# Side-chain swaps in a minibinder against RimM

The target was ribosome maturation factor RimM from Actinomycetes. Its site was a largely nonpolar stretch of strands and flanking loops, faced by two helices of a 65-residue minibinder. All structures and binding outcomes here were computed, not measured.

Target sequence: MAAEKNQLRVGRLLKAHGLKGALKLELYTDNPERRFVPGAEFTLQVPEASSWHGKTVTIREYRVMNGNSVVFLDGVDDRDAAESLVRAILWMDEDDEVEDDAWYAHQLVGLDVLRDDVVVGRVARVEHLPAQDLLIVKTESGEVMVPFVEAIVPTVDVAAGRVTVTPPAGLFEELPAADSGDDAPSE

Starting binder: SLGFKSRAEAYAELDRQSLRFKRLMRRLPAAEPGSKEAKAAEAELAEVFRFMNRFFKVYPPEGRQ

The predicted pose of the binder on its target:
């Protein structure tokens, strides 16, 4: 199992909980509500003999019940299915771990925002959403939401007072709402 | 106007669009460049960015108190 290649441990399934397929979860992350969202998919670390070897699981629901972290998984609907996963370790892709390296909002507010080495605005505030943070950038034409992810914001330099953005071509402040020659909208 | 009945409903939709963006950022690099899948993901990203760029023009933040 090559779990160490760009993956991080996020938890371990401890024991079946109840009769409906729930499992007690030991947490290896300090932000489980952002990791164990419905639809999130995790690689399993299980013995080679397990019927789950080489497979993934998908979160249906995460709850805290009587102080215990509990998950429901797609397709795991009874106690027997849950018991087949006891002791499995859950791994996520390292590229999906943005929150644990998160900057405080006060460090980001006021930074110049650069695109192609040109200042295009300044961070006015940060909006914290479940999927990722958004930088709200004040520009000449108003406020623009910039998803705070490495693919869009590769560089944050608080000491220099700058963040760098590399938005996908044509998708940010230069995308007209209705008037592009290649758009055929019916709005 | 984006047509929502309340700020809470609007922010719930912002959350959904934010999640849609995250999933697209996984789909787009996984797709063959220039493929139908890549072009579909790019079109969806454009929809998300149009929503996001309009959002605070229609629903300026006020619930920060």
């Amino acid at each position: 199992m090559a779990a160490e290649k760009n993956q991080l441990r996020v938890g371990r399934l401890l024991k079946a909980h109840g009769l409906k397929g729930a499992l007690k979860l030991e947490l290896y992350t300090d932000n489980p509500e952002r990791r164990f969202v419905p639809g999130a998919e995790f690689t399993l670390q299980v013995p080679e003999a397990s019927s789950w070897h080489g497979k993934t699981v998908t979160i249906r629901e995460y709850r805290v019940m009587n102080g215990n972290s509990v998950v429901f998984l797609d397709g795991v609907d009874d106690r027997d299915a849950a018991e087949s996963l006891v002791r499995a370790i859950l791994w996520m892709d390292e590229d999906d771990e943005v929150e644990d390296d998160a900057w405080y909002a006060h460090q980001l507010v006021g930074l110049d925002v650069l695109r192609d080495d040109v200042v295009v605005g300044r961070v006015a505030r940060v909006e914290h959403l479940p999927a990722q943070d958004l930088l709200i950038v004040k520009t000449e034409s108003g406020e623009v939401m910039v998803p705070f992810v490495e693919a869009i914001v590769p560089t944050v330099d608080v000491a220099a007072g700058r963040v760098t953005v590399t938005p996908p071509a044509g998708l940010f402040e230069e995308l007209p709402a209705a008037d592009s020659g290649d758009d055929a909208p019916s709005e | 106007s984006l047509g929502f009945k309340s700020r809470a409903e609007a922010y719930a939709e912002l959350d959904r669009q934010s999640l849609r963006f995250k999933r697209l950022m996984r789909r787009l690099p996984a797709a063959e460049p220039g493929s139908k899948e890549a072009k579909a993901a790019e079109a969806e990203l454009a929809e998300v960015f149009r929503f996001m760029n309009r959002f605070f023009k229609v629903y300026p933040p006020e619930g920060r108190q």

Each mutant was made from, and compared with, the best design so far, called the reference.

## The strand face and neighboring loops

The binder bearing M52W was predicted to stick to the target better than the starting design. On helix 2, methionine had rested against target M145 alone, whereas tryptophan covered L134, M145 and P147. The pose shifted: binder F56 gained target L134, and binder S18 lost a backbone hydrogen bond to target Q132. The broad indole ring probably buried more of the nonpolar strand face. This mutant became the reference.

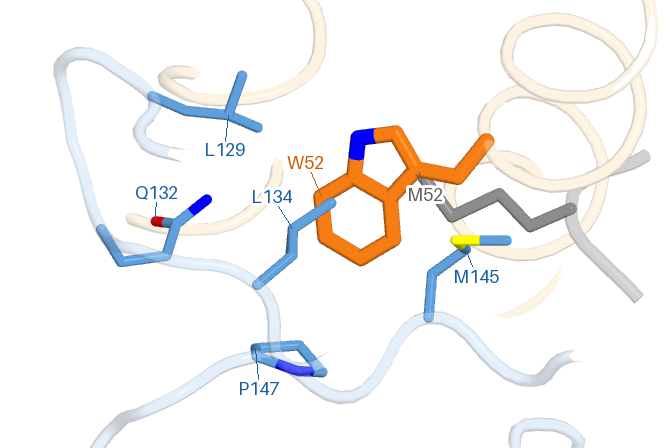
M52W near target L134, M145 and P147, with the old side chain gray, the new one orange and target residues blue. The close-ups each come from a single predicted structure, whose polar contacts are dashed; a bond that most other predictions lack is treated as absent in the text.

For L2M with L19Y, predicted binding improved greatly. On helix 1, leucine had leaned on target A40, while tyrosine lay against V37, P130 and A131. Binder P61 also gained target E127. Loop position 2 made no lasting contact either way, so a ring bridging two target segments was the likelier cause, though the swaps were not separated. Both were carried forward.

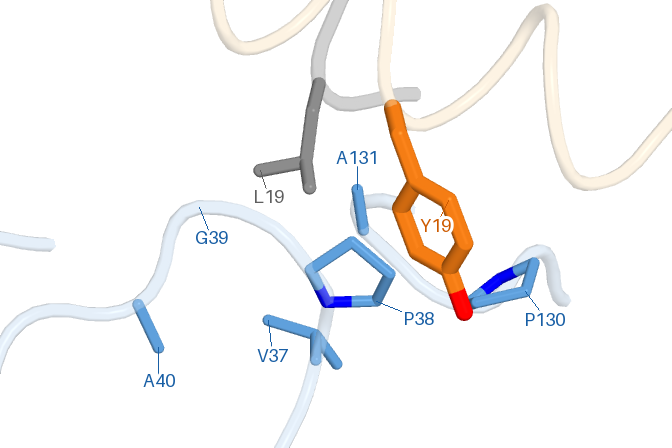
L19Y near target V37, A40, P130 and A131.

The W52D variant was a far weaker predicted binder than the reference. Tryptophan had covered target L129, L134, M145 and P147; with aspartate, the binder could not be placed reliably. A short, charged side chain presumably left that patch unfilled and was costly to strip of water. W52 stayed.

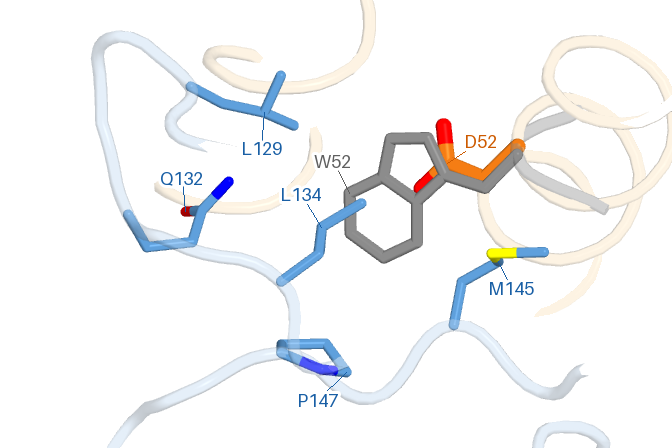
W52D laid onto the earlier design's pose, near target L129, L134, M145 and P147.

## Along the rim of the site

Modelled with R26K and N53E, the binder associated far less readily than the reference. Neither arginine nor lysine at position 26 on helix 1 held a target contact. On helix 2, N53 had grazed target E143 and M145, and glutamate grazed only M145. Repulsion from E143 was possible, but these faint contacts did not explain so large a loss. Both swaps were dropped.

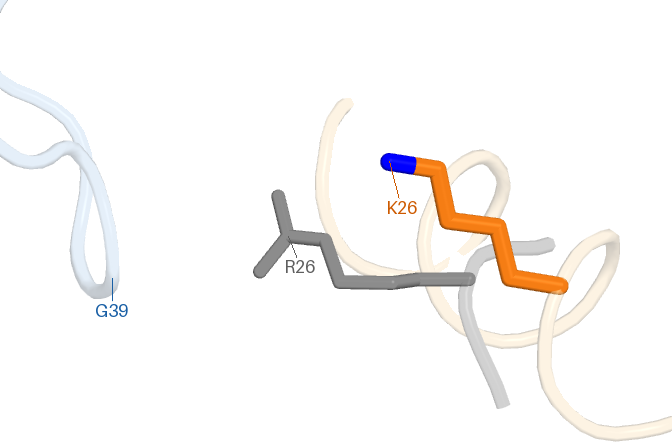
R26K near target G39.

All told, the mutant with K22L and Q65N was predicted to bind about as well as the reference. Lysine and leucine at helix 1 position 22 both rested on target A131, suggesting that the contact needed only a hydrocarbon stretch. The binder's last residue remained unengaged. The reference was unchanged.

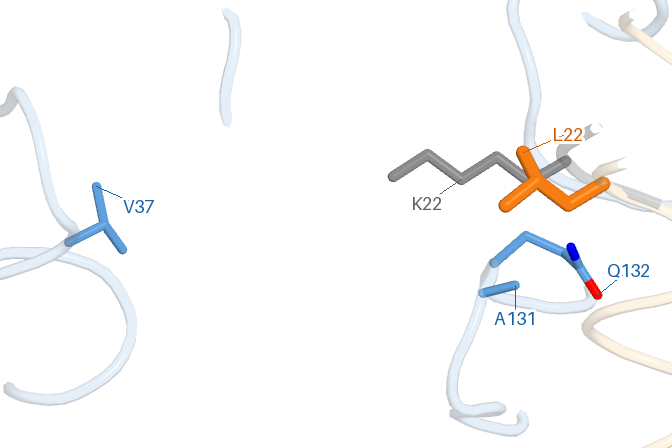
K22L near target V37, A131 and Q132.

## The middle of helix 1

Y19H amounted to a downgrade in predicted binding. Histidine kept target A131 but lost V37 and P130, and binder R64 came near the likewise positive target R125. The smaller, more polar ring apparently could not span the surface that tyrosine had. Y19 was retained.

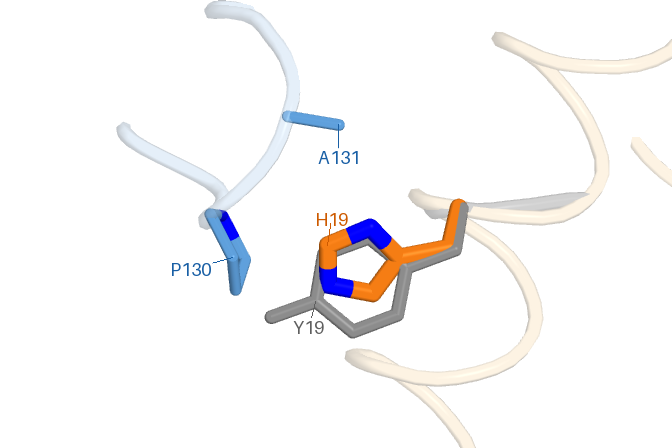
Y19H near target P130 and A131, with the old binder laid onto the new pose.

The binder bearing L14A was expected to stick far worse than the reference. Leucine had nestled against target L129, which alanine no longer held. Binder Y19 also lost target V37, and binder F49 traded target G170 for P147. A methyl group was probably too short to preserve the nonpolar packing, and the swap was discarded.

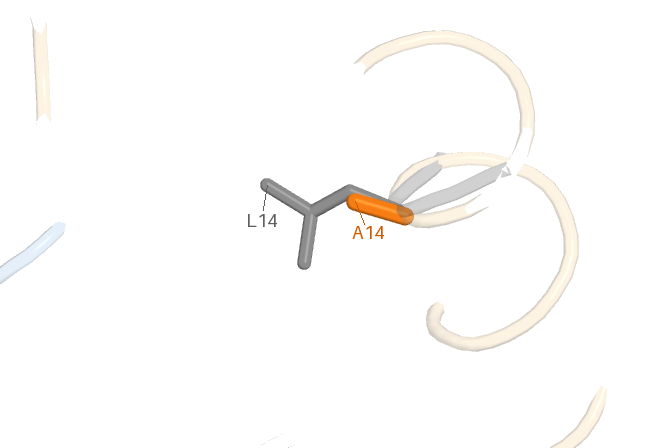
L14A, with the old binder laid onto the new pose and no target residue close enough to draw.

With L14K, computed binding worsened sharply. Where leucine had met target L129, the lysine mutant gave no dependable pose to inspect. Lysine had ample length, so the likely trouble was a charged, unbranched side chain in a nonpolar spot. L14 stayed.

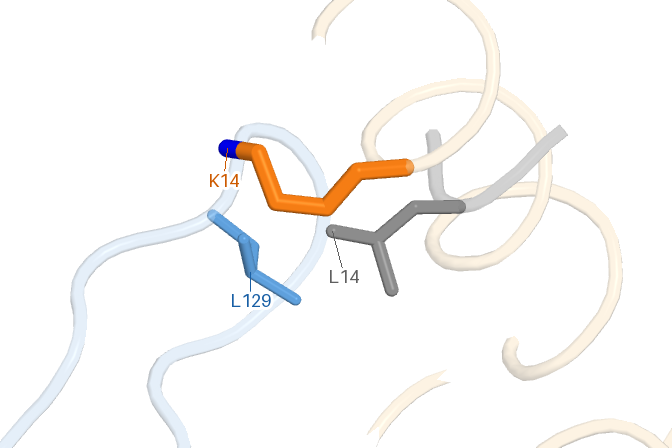
L14K near target L129.

## Early helix 1 and the binder's tail

The variant with Y11F and P61G was a stronger predicted binder than the reference. Position 11 on helix 1 had no persistent target contact with or without its hydroxyl. In the tail, proline had pressed against target R125 and E127, which glycine only skimmed. The contacts did not explain the gain, and neither swap could be credited alone. Both entered the reference.

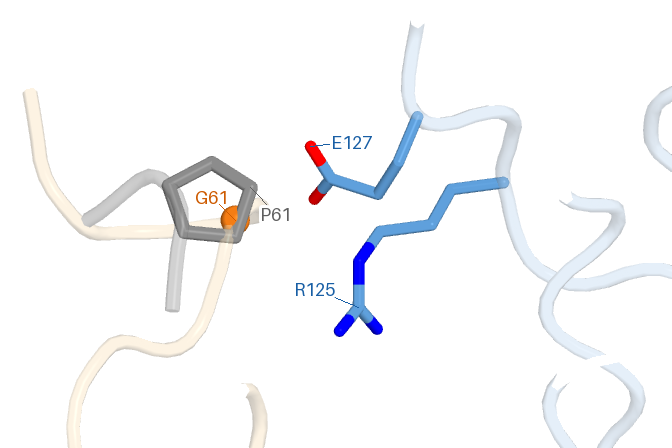
P61G near target R125 and E127, with the old binder laid onto the new pose.

## Aromatic residues on both helices

In the model, the F21L variant associated with the target far less readily than the reference. From helix 1, phenylalanine had reached target Q132, P147, V149 and I152. Leucine kept only Q132 and P147, while binder F49 picked up P147. Being nonpolar was apparently insufficient without the ring's reach toward the target loop. F21 was kept.

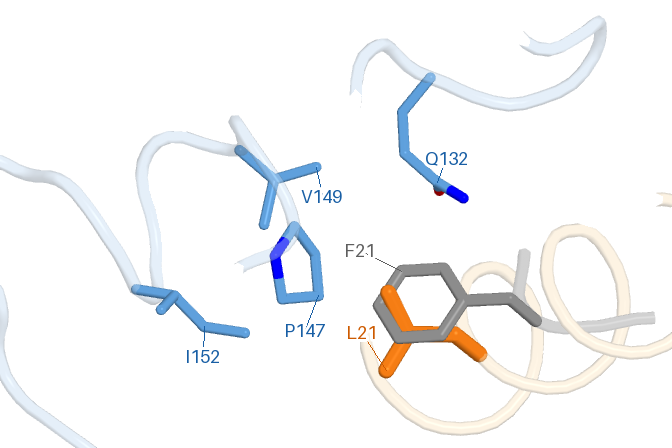
F21L near target Q132, P147, V149 and I152.

Taken together, W52Y and G61S made predicted binding much weaker. Tyrosine kept target L129, L134 and M145 and hydrogen-bonded to Q132, but lost P147. Serine formed hydrogen bonds to target R125 and E127, which glycine had only brushed. Meanwhile, binder S18 lost its hydrogen bonds to target Q132 and the A131 backbone, binder A12 gained target P38, and binder F49 exchanged target G170 for P147. The new polar contacts may not have repaid the lost packing and S18 bonds, though neither swap was isolated. Neither was kept.

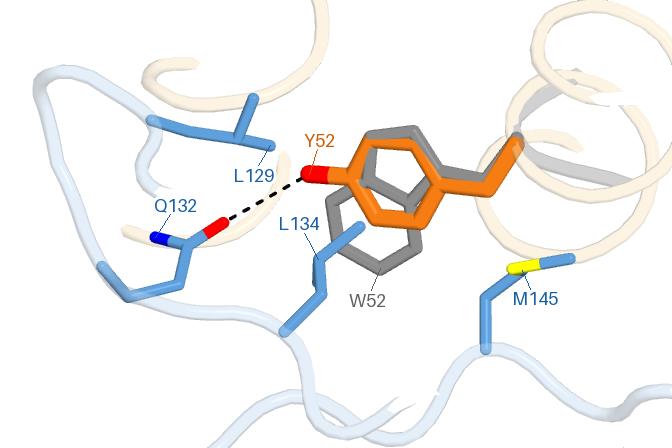
W52Y near target L129, Q132, L134 and M145, with the old binder laid onto the new pose.

F56Y with E62D came out roughly neutral for predicted binding. On helix 2, tyrosine lay on target E127, L134 and M145 just as phenylalanine had, suggesting room for a hydroxyl. Shortening tail residue 62 removed only a glancing contact with target E127. The reference stood.

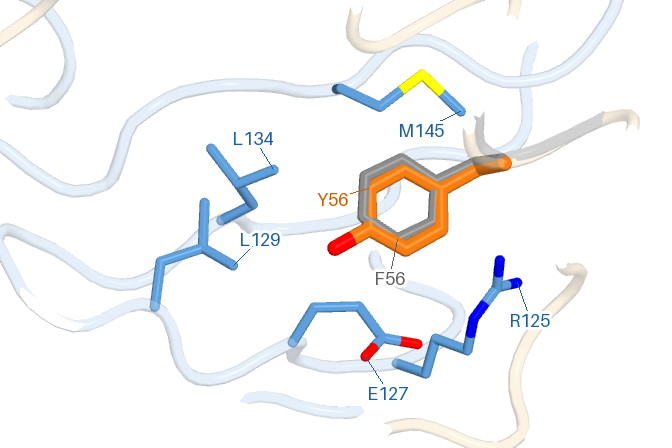
F56Y near target E127, L134 and M145, with the old binder laid onto the new pose.

## Packing along the helical faces

The binder bearing L14S and Q65M was predicted to hold the target far worse than the reference. Serine scarcely reached target L129, leucine's packing partner, and binder F49 moved from target G170 to P147. Position 65 again had no stable contact. The small, polar serine was the likelier cause, consistent with the alanine and lysine results. Both swaps were set aside.

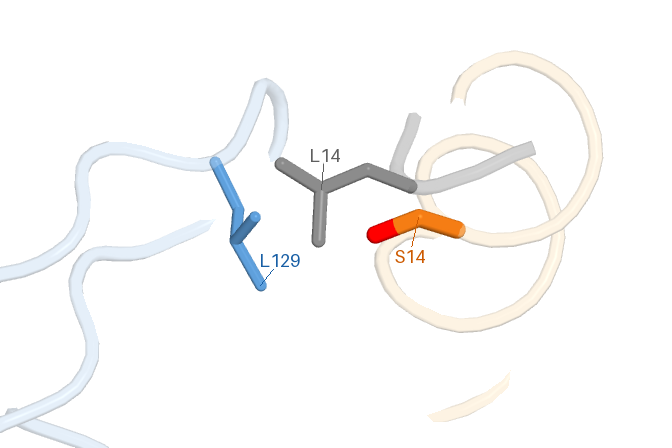
L14S near target L129.

For M25L with R50Q, modelled binding worsened. On helix 1, methionine had met target I152, whereas leucine met V149. On helix 2, glutamine lost arginine's faint contact with target L175. Binder F21 lost target V149, binder F49 gave up target P168 and G170 for P147, and binder L45 gained target L171. The branched leucine may have rearranged this nonpolar cluster, but R50Q could also have contributed. The pair was not kept.

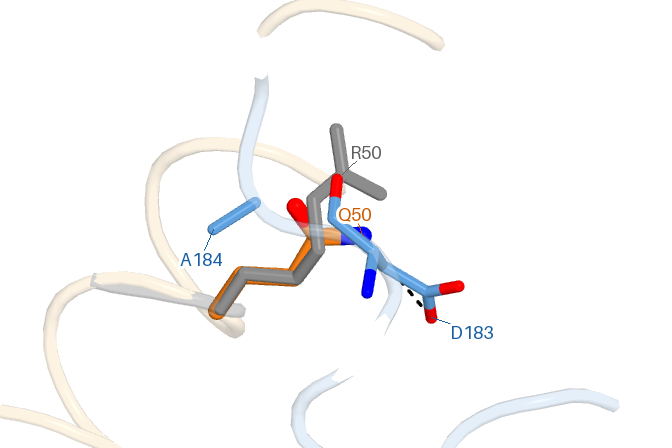
R50Q near target D183 and A184, with the old binder laid onto the new pose.

The variant with F21L and F56A was a far weaker binder than the reference in the prediction. Leucine again missed target V149 and I152, and alanine lost phenylalanine's hold on target E127, L134 and M145. The pose shifted, separating binder Y19 from target P130 and binder F49 from target P168 and G170. Binder M25, F49 and W52 gained target P147, M145 and E127, respectively. Because F21L alone had been very damaging, the cost of F56A remained unknown. The reference was retained.

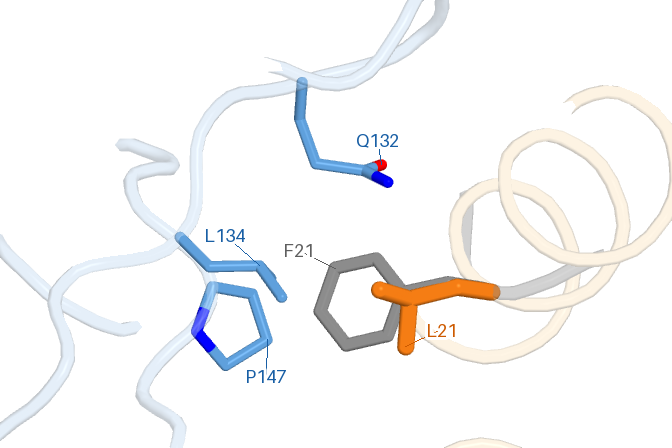
F21L near target Q132, L134 and P147, with the old binder laid onto the new pose.

## The whole interface

The best design carried L2M, Y11F, L19Y, M52W and P61G. It was predicted to bind far better than the start, with a confidently modelled interface.

Final binder: SMGFKSRAEAFAELDRQSYRFKRLMRRLPAAEPGSKEAKAAEAELAEVFRFWNRFFKVYPGEGRQ

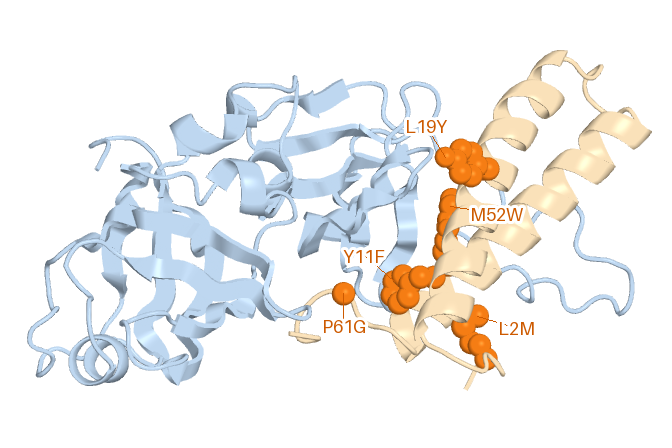
The final complex, with the target pale blue, the binder pale orange and side chains that differ from the start as orange spheres.

The predictions favored large nonpolar and aromatic side chains across both helices. On helix 1, that meant leucine at 14 against target L129, tyrosine at 19 over target P130 and A131, and phenylalanine at 21 reaching target V149 and I152. On helix 2, it meant tryptophan at 52 across target L129, L134, M145 and P147, with either phenylalanine or tyrosine at 56.

Evidence for keeping binder M25 against target I152, and binder N53, which in the final model hydrogen-bonded to the target E143 backbone, came only from paired swaps. Binder S18 bonded to target A131 and Q132, and binder F49 lay on target P168, G170 and L171, but neither was varied.

The predictions disfavored small or charged residues at binder position 14, aspartate at 52, and smaller side chains at 19 and 21. Where new hydrogen bonds came at the expense of existing packing and bonds, they favored keeping the existing contacts.